Side-chain swaps in a minibinder directed at ribosomal protein bS16

The target was small ribosomal subunit protein bS16 from Sandaracinaceae, or possibly one domain of it: MVKIRLARAGSKKRPFYHIVVTDKQNARDGRFIEQIGLYDPSKPDADARVDQDRMAYWVGVGAQVSPRVLKVSRAAAGAQAQA

The starting design was a minibinder of 79 residues: GEELEELEEAVEVVRIALRIAVRAYQRFRRYLRRRLRRGRISRREFRRAVNTAFYFLLDIRAILNALEEAAEEEEEEEQ

Backbone model:
């Protein structure tokens, strides 16, 4: 089962996240299929970068999407539309 | 039970709807890219149209998340 989730990167003091596509069977050892975005929690969610084409592809083949990724993706898309 | 069966049916129906919506989105986005490249719409118009369609996909995925969570909770109660 495939899931789109945040994967922790950066340091304890300055956490940073990749938005990644993972296979649930391999998620425990930190492996992922594809990185499709970047999220810095110290900045507005709207500043996140999300590759909409890749997200749509994986969603279309049945990938689950964590609630946090949904929220971040919505904010990022709204900011892009305003610019 | 009956409640779990209803939730599982709803999950399946929404999964099908999502696959169809994604296909429509991909076709729509390809069309918009052509118009952008040919100078028929602006980058701003392109972004707005694509993002409107993308929000639709996110909404369907969110509904599916809620249904999947409810079905898992119901299944756990039966264990």
């Amino acid at each position: 089962m495939v899931k789109i989730r945040l994967a922790r990167a950066g340091s304890k003091k300055r956490p940073f996240y990749h938005i990644v596509v993972t296979d649930k069977q391999n998620a425990r050892d930190g492996r992922f299929i594809e990185q499709i975005g970047l999220y810095d929690p110290s900045k507005p969610d709207a500043d996140a970068r999300v590759d909409q084409d890749r997200m749509a592809y994986w969603v279309g083949v049945g990938a689950q999407v964590s609630p946090r990724v949904l929220k971040v993706s919505r904010a990022a898309a709204g900011a892009q539309a305003q610019a | 039970g009956e409640e779990l069966e209803e939730l599982e049916e709803a999950v399946e129906v929404v999964r099908i709807a999502l696959r169809i919506a994604v296909r429509a989105y991909q076709r729509f986005r390809r069309y918009l890219r052509r118009r952008l490249r040919r100078g028929r719409i602006s980058r701003r118009e392109f972004r707005r149209a694509v993002n409107t369609a993308f929000y639709f996909l996110l909404d369907i995925r969110a509904i599916l998340n809620a249904l999947e969570e409810a079905a898992e909770e119901e299944e756990e109660e039966e264990q």

The site was largely helical, spanning target Gln52 to Gly60, the loop around Val65, and the stretch from Leu70 to the terminal Ala83. The binder's first helix lay against target Asp53, Ala56, Val59 and Gly60, while its second ran from the target's tail, past Met55 and Arg74, to the loop. All structures and effects described here came from computation, and none was measured. Each step altered the best design so far, called the current lead, and residues belong to the binder unless marked as the target's.

The first step was Arg61→His. The arginine had rested on target Val65 and Leu70 and hydrogen-bonded to the backbone of target Ala63. Versus the starting design, the variant was predicted to bind better, and it became the current lead. Histidine kept that packing, added target Gln64 and moved the hydrogen bond to the backbone of target Val65. A compact, mostly uncharged side chain probably suited this nonpolar patch better than a long cation.

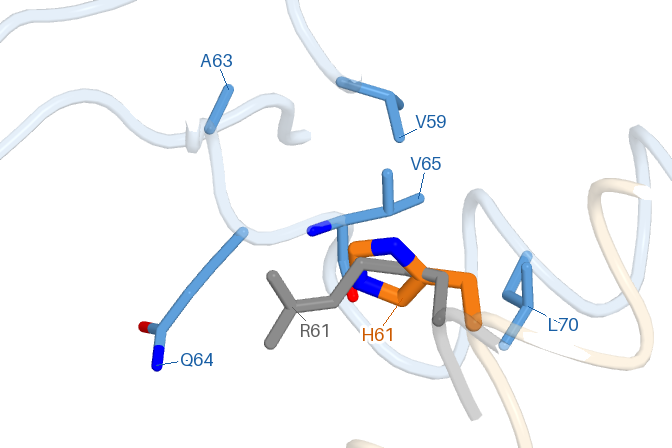
Arg61→His beside target Gln64, Val65 and Leu70, with the old side chain gray, the new one orange and target residues blue. Dashes in these pictures mark polar contacts in a single prediction; the text counts only contacts that most of the models share.

The second step combined Arg19→Gln, Val22→Ile and Phe54→Gln. Arg19 had grazed target Gly60, Val22 had lain on target Ala56, Val59 and Gly60, and Phe54 on target Gln52 and Met55. Applied to the current lead, the swaps were predicted to disfavor binding strongly. No reliable bound arrangement emerged, so crowding at 22 and added polarity at 54 were only possible causes.

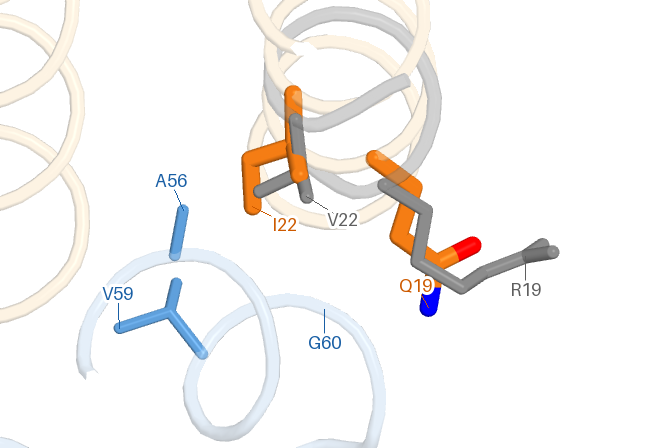
Val22→Ile and Arg19→Gln, laid onto the earlier design's pose, near target Ala56, Val59 and Gly60.

Next came Arg33→Lys and Arg44→Met. Arg33 had formed a salt bridge with target Asp53, and Arg44 a hydrogen bond to the backbone of target Ala83. The computed verdict was very unfavorable. Lys33 made no lasting contact, and Met44 merely leaned on target Ala83. Losing both polar links may have mattered, although neither swap was tested alone.

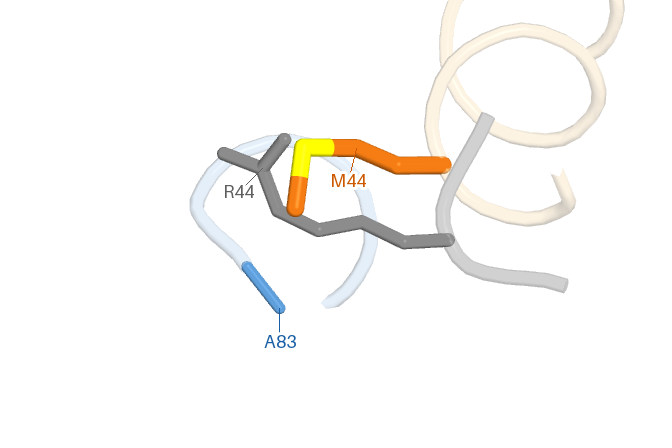
Arg44→Met beside target Ala83.

The fourth step paired Asn51→Ser with Tyr55→Leu. Asn51 had hydrogen-bonded to target Gln52 and touched target Ala77, Gln80 and Ala81, while Tyr55 had covered target Arg74, Ala77 and Gly78. The modelled interface was likely better than that of the current lead, and both swaps were carried forward. The new residues kept the same partners, so smaller side chains may simply have fitted more closely against this flat stretch of helix. The gain came despite the loss of the Arg33 salt bridge.

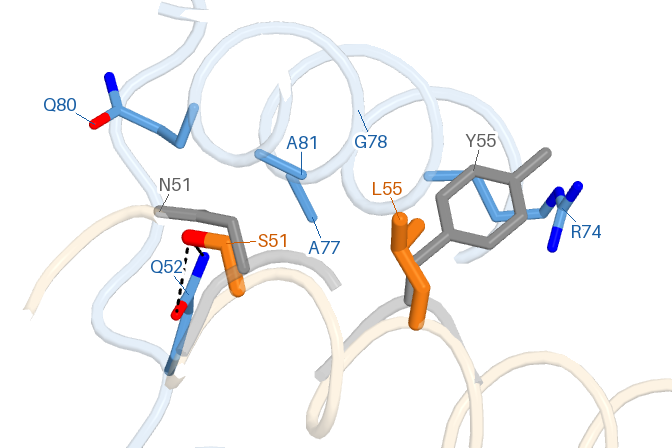
Asn51→Ser and Tyr55→Leu with target Gln52, Arg74, Ala77, Gly78, Gln80 and Ala81.

The fifth step made Arg44→Gln, Phe54→Leu and Leu55→Phe. Arg44 had held target Ala83, Phe54 had touched target Gln52, Met55 and Ala77, and Leu55 had covered target Arg74, Ala77 and Gly78. This variant was predicted to bind far worse than the current lead. It could not be placed on the target with confidence, which left the responsible swap unknown.

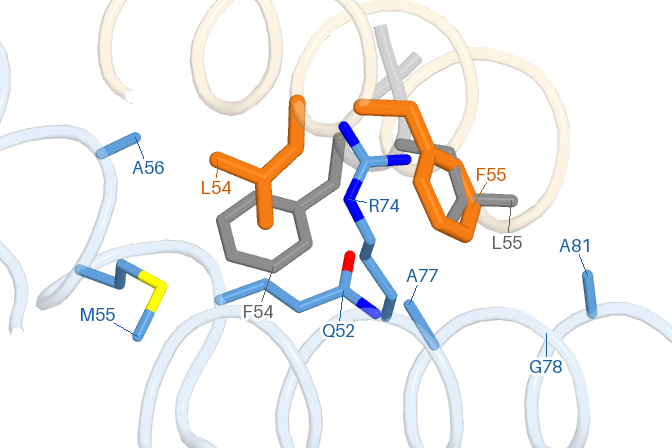
Leu55→Phe and Phe54→Leu near target Gln52, Met55, Arg74 and Ala77.

The sixth step brought Tyr25→Phe, Thr52→Ala and His61→Leu. Tyr25 had sat on target Ala56, Thr52 had brushed target Ala81, and His61 had met target Gln64 and Val65, bonding to the latter's backbone. Together the swaps were predicted to favor binding, and all three entered the current lead. Phe25 added target Gln52, Ala52 stayed peripheral, and Leu61 lay on target Val65 and Leu70. Each swap removed a polar group, so cheaper burial was a plausible shared reason, even with a hydrogen bond and the salt bridge from Arg29 gone.

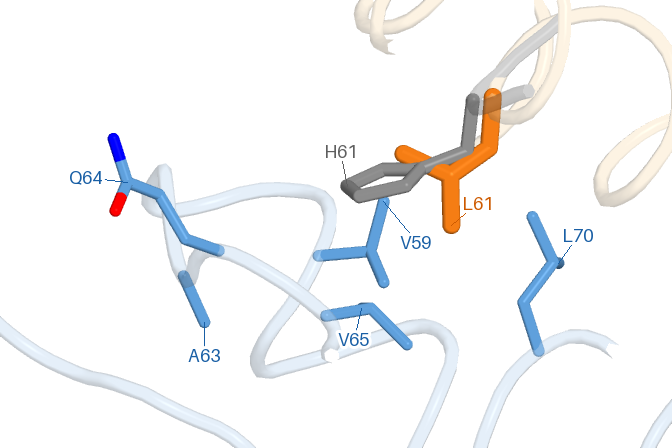
His61→Leu beside target Gln64, Val65 and Leu70.

The seventh step, Leu58→Arg, replaced a residue nestled among target Leu70, Ser73 and Arg74. The computed verdict was neutral, and the lead was retained. Arginine still touched target Leu70 and Arg74 and bonded to the former's backbone, but it brought its charge close to the latter's. Gain and repulsion may have cancelled.

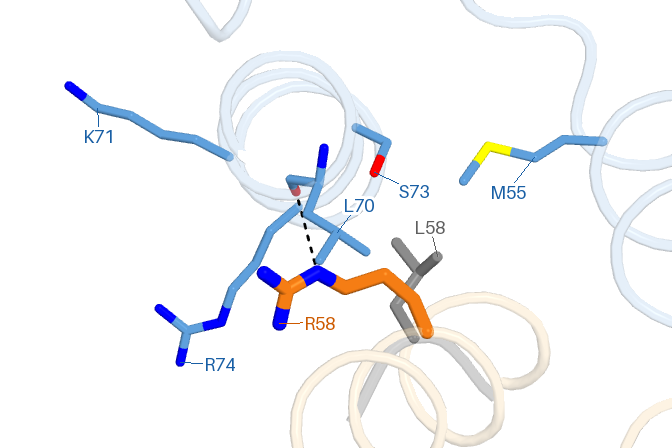
Leu58→Arg among target Leu70, Ser73 and Arg74.

The eighth step combined Gln26→Arg, Ser51→Asn and Phe54→Tyr. Gln26 had skimmed target Tyr57, Ser51 had bonded to target Gln52 while touching target Ala77, Gln80 and Ala81, and Phe54 had rested on target Gln52 and Met55. The modelled interface was likely worse than the current lead's. Arg26 reached target Tyr57 and formed a salt bridge with target Asp53, but it also approached target Arg54. Asn51 kept the serine's partners, and Tyr54 added target Ala77. Charge repulsion, renewed bulk at 51 or the hydroxyl at 54 could each have contributed.

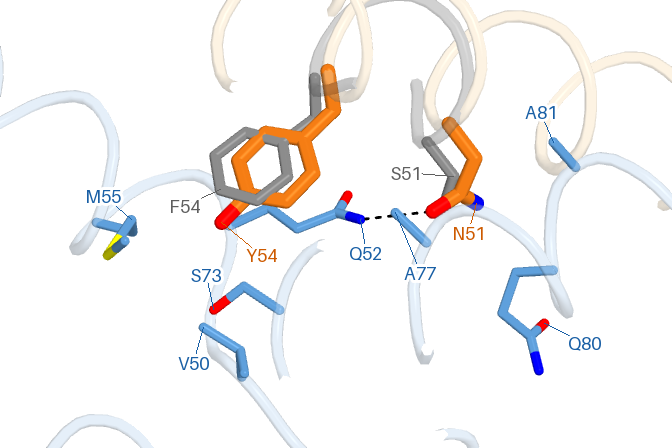
Ser51→Asn and Phe54→Tyr near target Gln52, Met55, Ala77 and Gln80.

Arg44→Lys, Leu61→Ile and Ala62→Leu followed. Arg44 had bonded to the backbone of target Ala83, Leu61 had covered target Val65 and Leu70, and Ala62 had only just reached target Leu70 and Arg74. The variant was predicted to bind about as well as the current lead, which stayed in place. Lys44 lost the hydrogen bond, Ile61 added target Val59, and Leu62 settled on target Leu70. The patch seemed to accept either aliphatic isomer at 61.

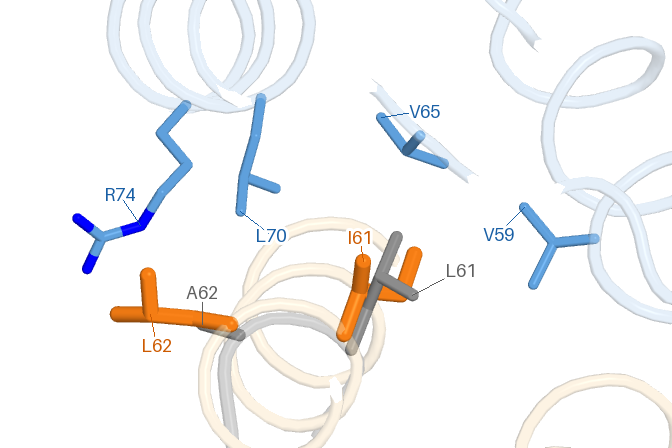
Leu61→Ile and Ala62→Leu with target Val59, Val65, Leu70 and Arg74.

The tenth step made Arg48→Met, Phe54→Ser and Leu55→Ile. Arg48 had lain on target Ala81 and Ala83 and bonded to the backbone of target Gln82 and Ala83. Phe54 had touched target Gln52 and Met55, and Leu55 target Arg74, Ala77 and Gly78. The set was predicted to disfavor binding. Met48 kept the packing without the hydrogen bonds, Ser54 no longer reached target Met55, and Ile55 kept the leucine's partners. A looser hold on the tail or a polar group at 54 might have been responsible.

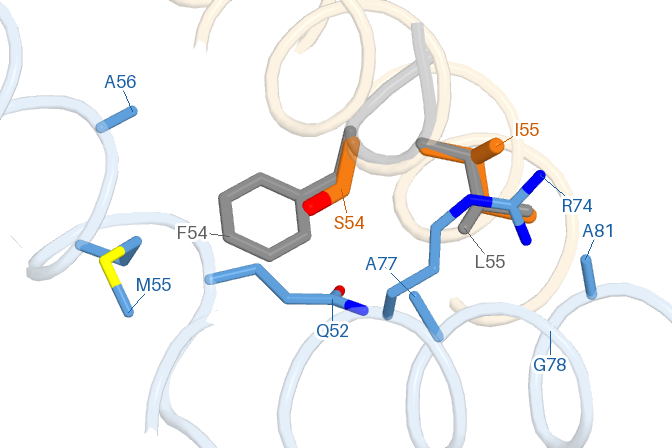
Leu55→Ile and Phe54→Ser near target Gln52, Met55, Arg74 and Ala77.

The eleventh step paired Ser51→Gly with Phe54→Ala. Both old residues had met target Gln52, the serine also touching target Ala77, Gln80 and Ala81, and the phenylalanine target Met55. The computed verdict was neutral, and the pair was set aside. Gly51 made only faint contact, and Ala54 retained just target Gln52. Neither the serine's hydrogen bond nor the ring was therefore indispensable in this combination, perhaps because small side chains let the helices settle differently.

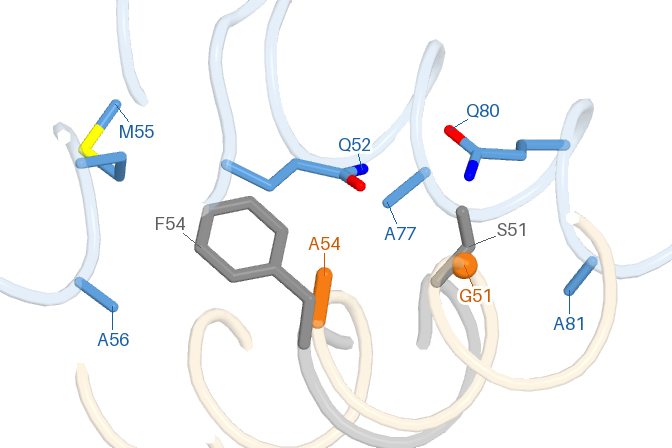
Ser51→Gly and Phe54→Ala near target Gln52, Met55, Ala77 and Ala81.

The twelfth step introduced Ala52→Gly and Leu57→Phe. Ala52 had brushed target Ala81, and Leu57 target Ala56 and Val59. The modelled interface was likely worse than that of the current lead. Phe57 pressed more fully on its two partners, Gly52 stayed peripheral, and Arg29 regained its salt bridge, so the contacts did not explain the decline. Glycine may have weakened the helix, or the ring may have been too bulky.

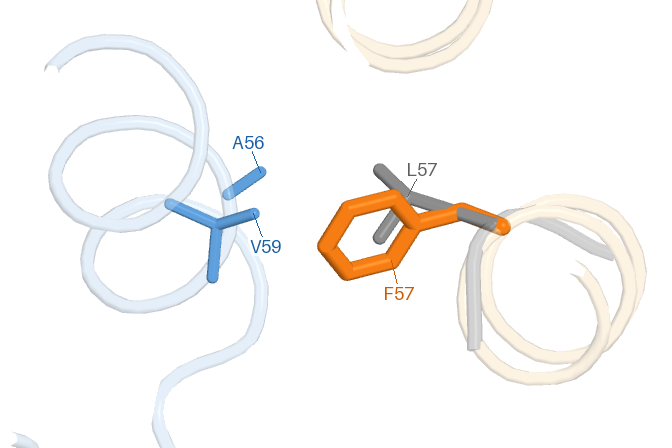
Leu57→Phe beside target Ala56 and Val59.

The thirteenth step combined Phe54→Lys, Leu61→Ile and Ala62→Ser. Phe54 had lain on target Gln52 and Met55, Leu61 on target Val65 and Leu70, and Ala62 loosely near target Leu70 and Arg74. Versus the current lead, the variant was predicted to bind far worse. Lys54 left target Met55 and bonded to target Gln80, Ile61 added target Val59, and Ser62 bonded to target Arg74. Arg44 and Arg48 lost their bonds to target Ala83. Since Ile61 had been tolerated earlier, a charge beside the target's methionine was a likelier cause, though it was not isolated.

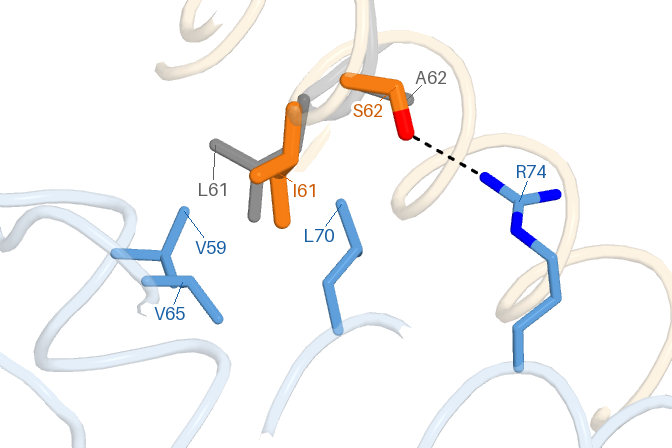
Leu61→Ile and Ala62→Ser with target Val59, Val65, Leu70 and Arg74.

Phe54→Glu and Asn65→Asp came next, replacing the ring on target Gln52 and Met55 and an amide bonded to the backbone of target Val65. The pair was predicted to disfavor binding strongly. No dependable complex was obtained. A carboxylate at 54 would be costly to bury and might be repelled by target Asp53, while aspartate at 65 could not donate a side-chain hydrogen bond.

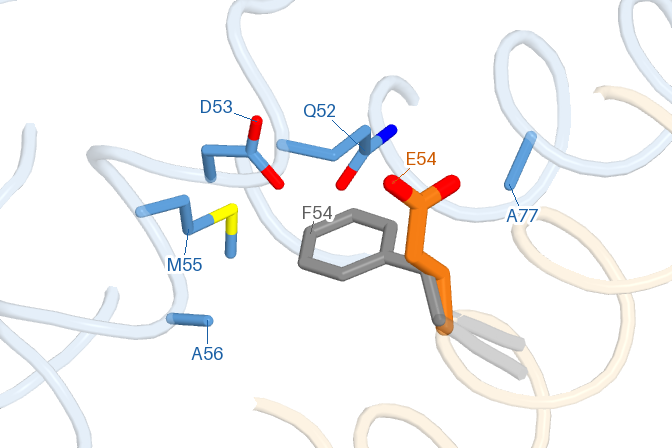
Phe54→Glu near target Gln52, Asp53 and Met55.

The fifteenth step made Val22→Ala, Gln26→Ala and Arg47→Glu. Val22 had rested on target Gly60, Gln26 had skimmed target Tyr57, and Arg47 had leaned on target Gln80. The computed verdict was neutral, leaving the lead unchanged. Ala22 and Glu47 made only slight contact, Ala26 made none that lasted, and Arg44 lost its bond to the target's tail. These interactions apparently contributed little.

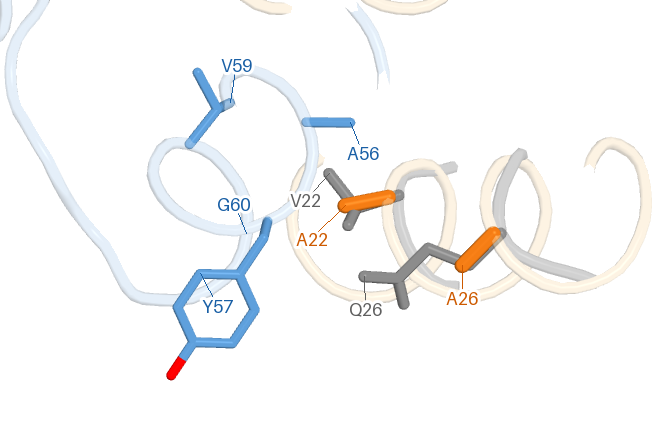
Val22→Ala and Gln26→Ala near target Ala56, Tyr57, Val59 and Gly60.

The sixteenth step paired Arg47→Asn with Asn65→Asp, at residues that had touched target Gln80 and bonded to the backbone of target Val65, respectively. The modelled interface was likely equal to the current lead's, and neither swap was kept. Both new residues only grazed the target, and the hydrogen bond disappeared. This tolerance of Asp65 pointed to Glu54 as the main cause of the large decline in the fourteenth step.

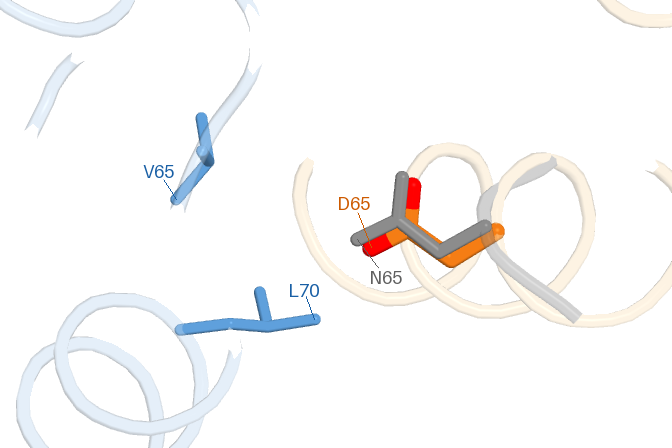
Asn65→Asp beside target Val65 and Leu70.

The seventeenth step was Val22→Ala alone, at the residue lying on target Gly60. The variant was predicted to bind about as well as the current lead and did not replace it. Alanine lightly touched target Ala56 and Gly60, while Gln26 gained hydrogen bonds to target Asp53 and contact with target Ala56, perhaps compensating for the lost packing.

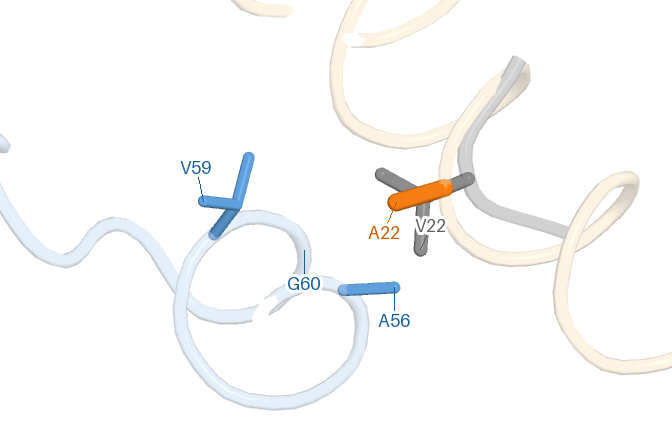
Val22→Ala near target Ala56, Val59 and Gly60.

The eighteenth step combined Arg19→Leu and Leu57→Val. Arg19 had been at the fringe of target Gly60, and Leu57 at that of target Ala56 and Val59. The pair was predicted to be binding-neutral and was not adopted. Leu19 settled on target Gly60 while Val57 drew away from the target, which suggested offsetting changes or two positions of little weight.

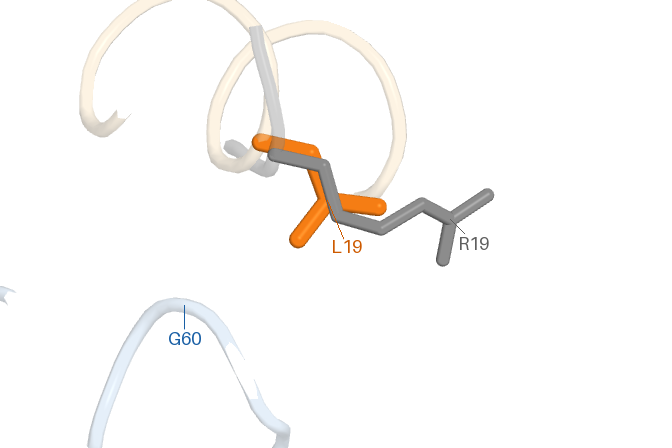
Arg19→Leu beside target Gly60.

The nineteenth step made Arg47→Ile and Leu55→His. Arg47 had touched target Gln80, and Leu55 target Arg74, Ala77 and Gly78. The computed verdict was neutral, and the lead stood. Both replacements kept the same partners, suggesting that covering this surface mattered more at 55 than being strictly nonpolar.

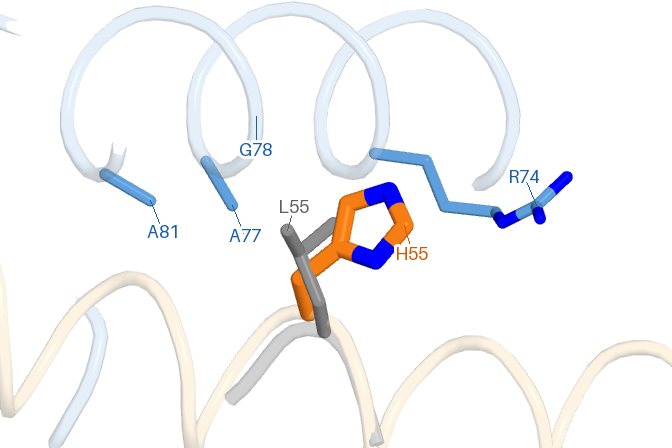
Leu55→His with target Arg74, Ala77, Gly78 and Ala81.

The best design overall was that of the sixth step, which carried Tyr25→Phe, Asn51→Ser, Thr52→Ala, Tyr55→Leu and Arg61→Leu, the last by way of histidine. Its interface was modelled with confidence, and it was predicted to bind far better than the starting design.

Its sequence was: GEELEELEEAVEVVRIALRIAVRAFQRFRRYLRRRLRRGRISRREFRRAVSAAFLFLLDILAILNALEEAAEEEEEEEQ

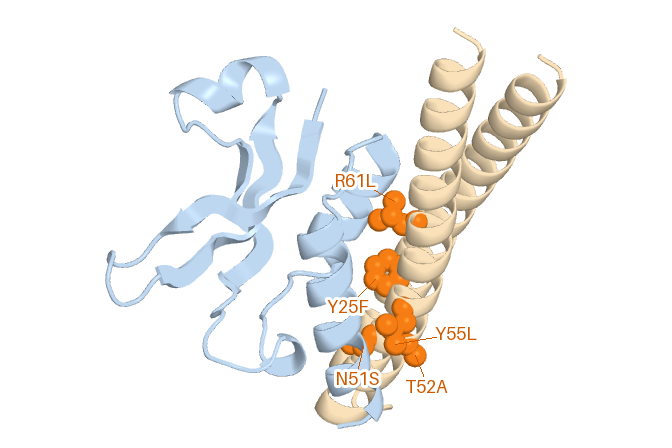
The whole final complex, with the target pale blue, the binder pale orange and the side chains that differ from the start as orange spheres.

Taken together, the predictions favored a close, largely nonpolar fit along the binder's second helix. They favored leucine or isoleucine at 61 against target Val65 and Leu70, a small residue such as serine at 51 near target Gln52 and Ala77, and a medium-sized one such as leucine at 55 over target Arg74 to Gly78. Phenylalanine suited 54, beside target Met55, although alanine was tolerated there together with Gly51. Around this core, the best design had Leu58 on target Leu70, Asp59 paired with target Arg74, Phe25 on target Gln52 and Ala56, and Arg44 and Arg48 holding the target's tail. Among the replacements for those arginines, only lysine at 44, which kept the charge, appeared without a predicted loss. Positions 19, 47 and 65 were permissive, and 22 accepted a smaller residue.

The clearest thing to avoid was a polar or charged side chain at 54, since every such variant was predicted to bind worse, though always alongside other swaps. The predictions also disfavored glycine at 52 combined with a ring at 57. Extra salt bridges and hydrogen bonds brought no dependable predicted gain, particularly where they placed a positive charge near one of the target's own arginines.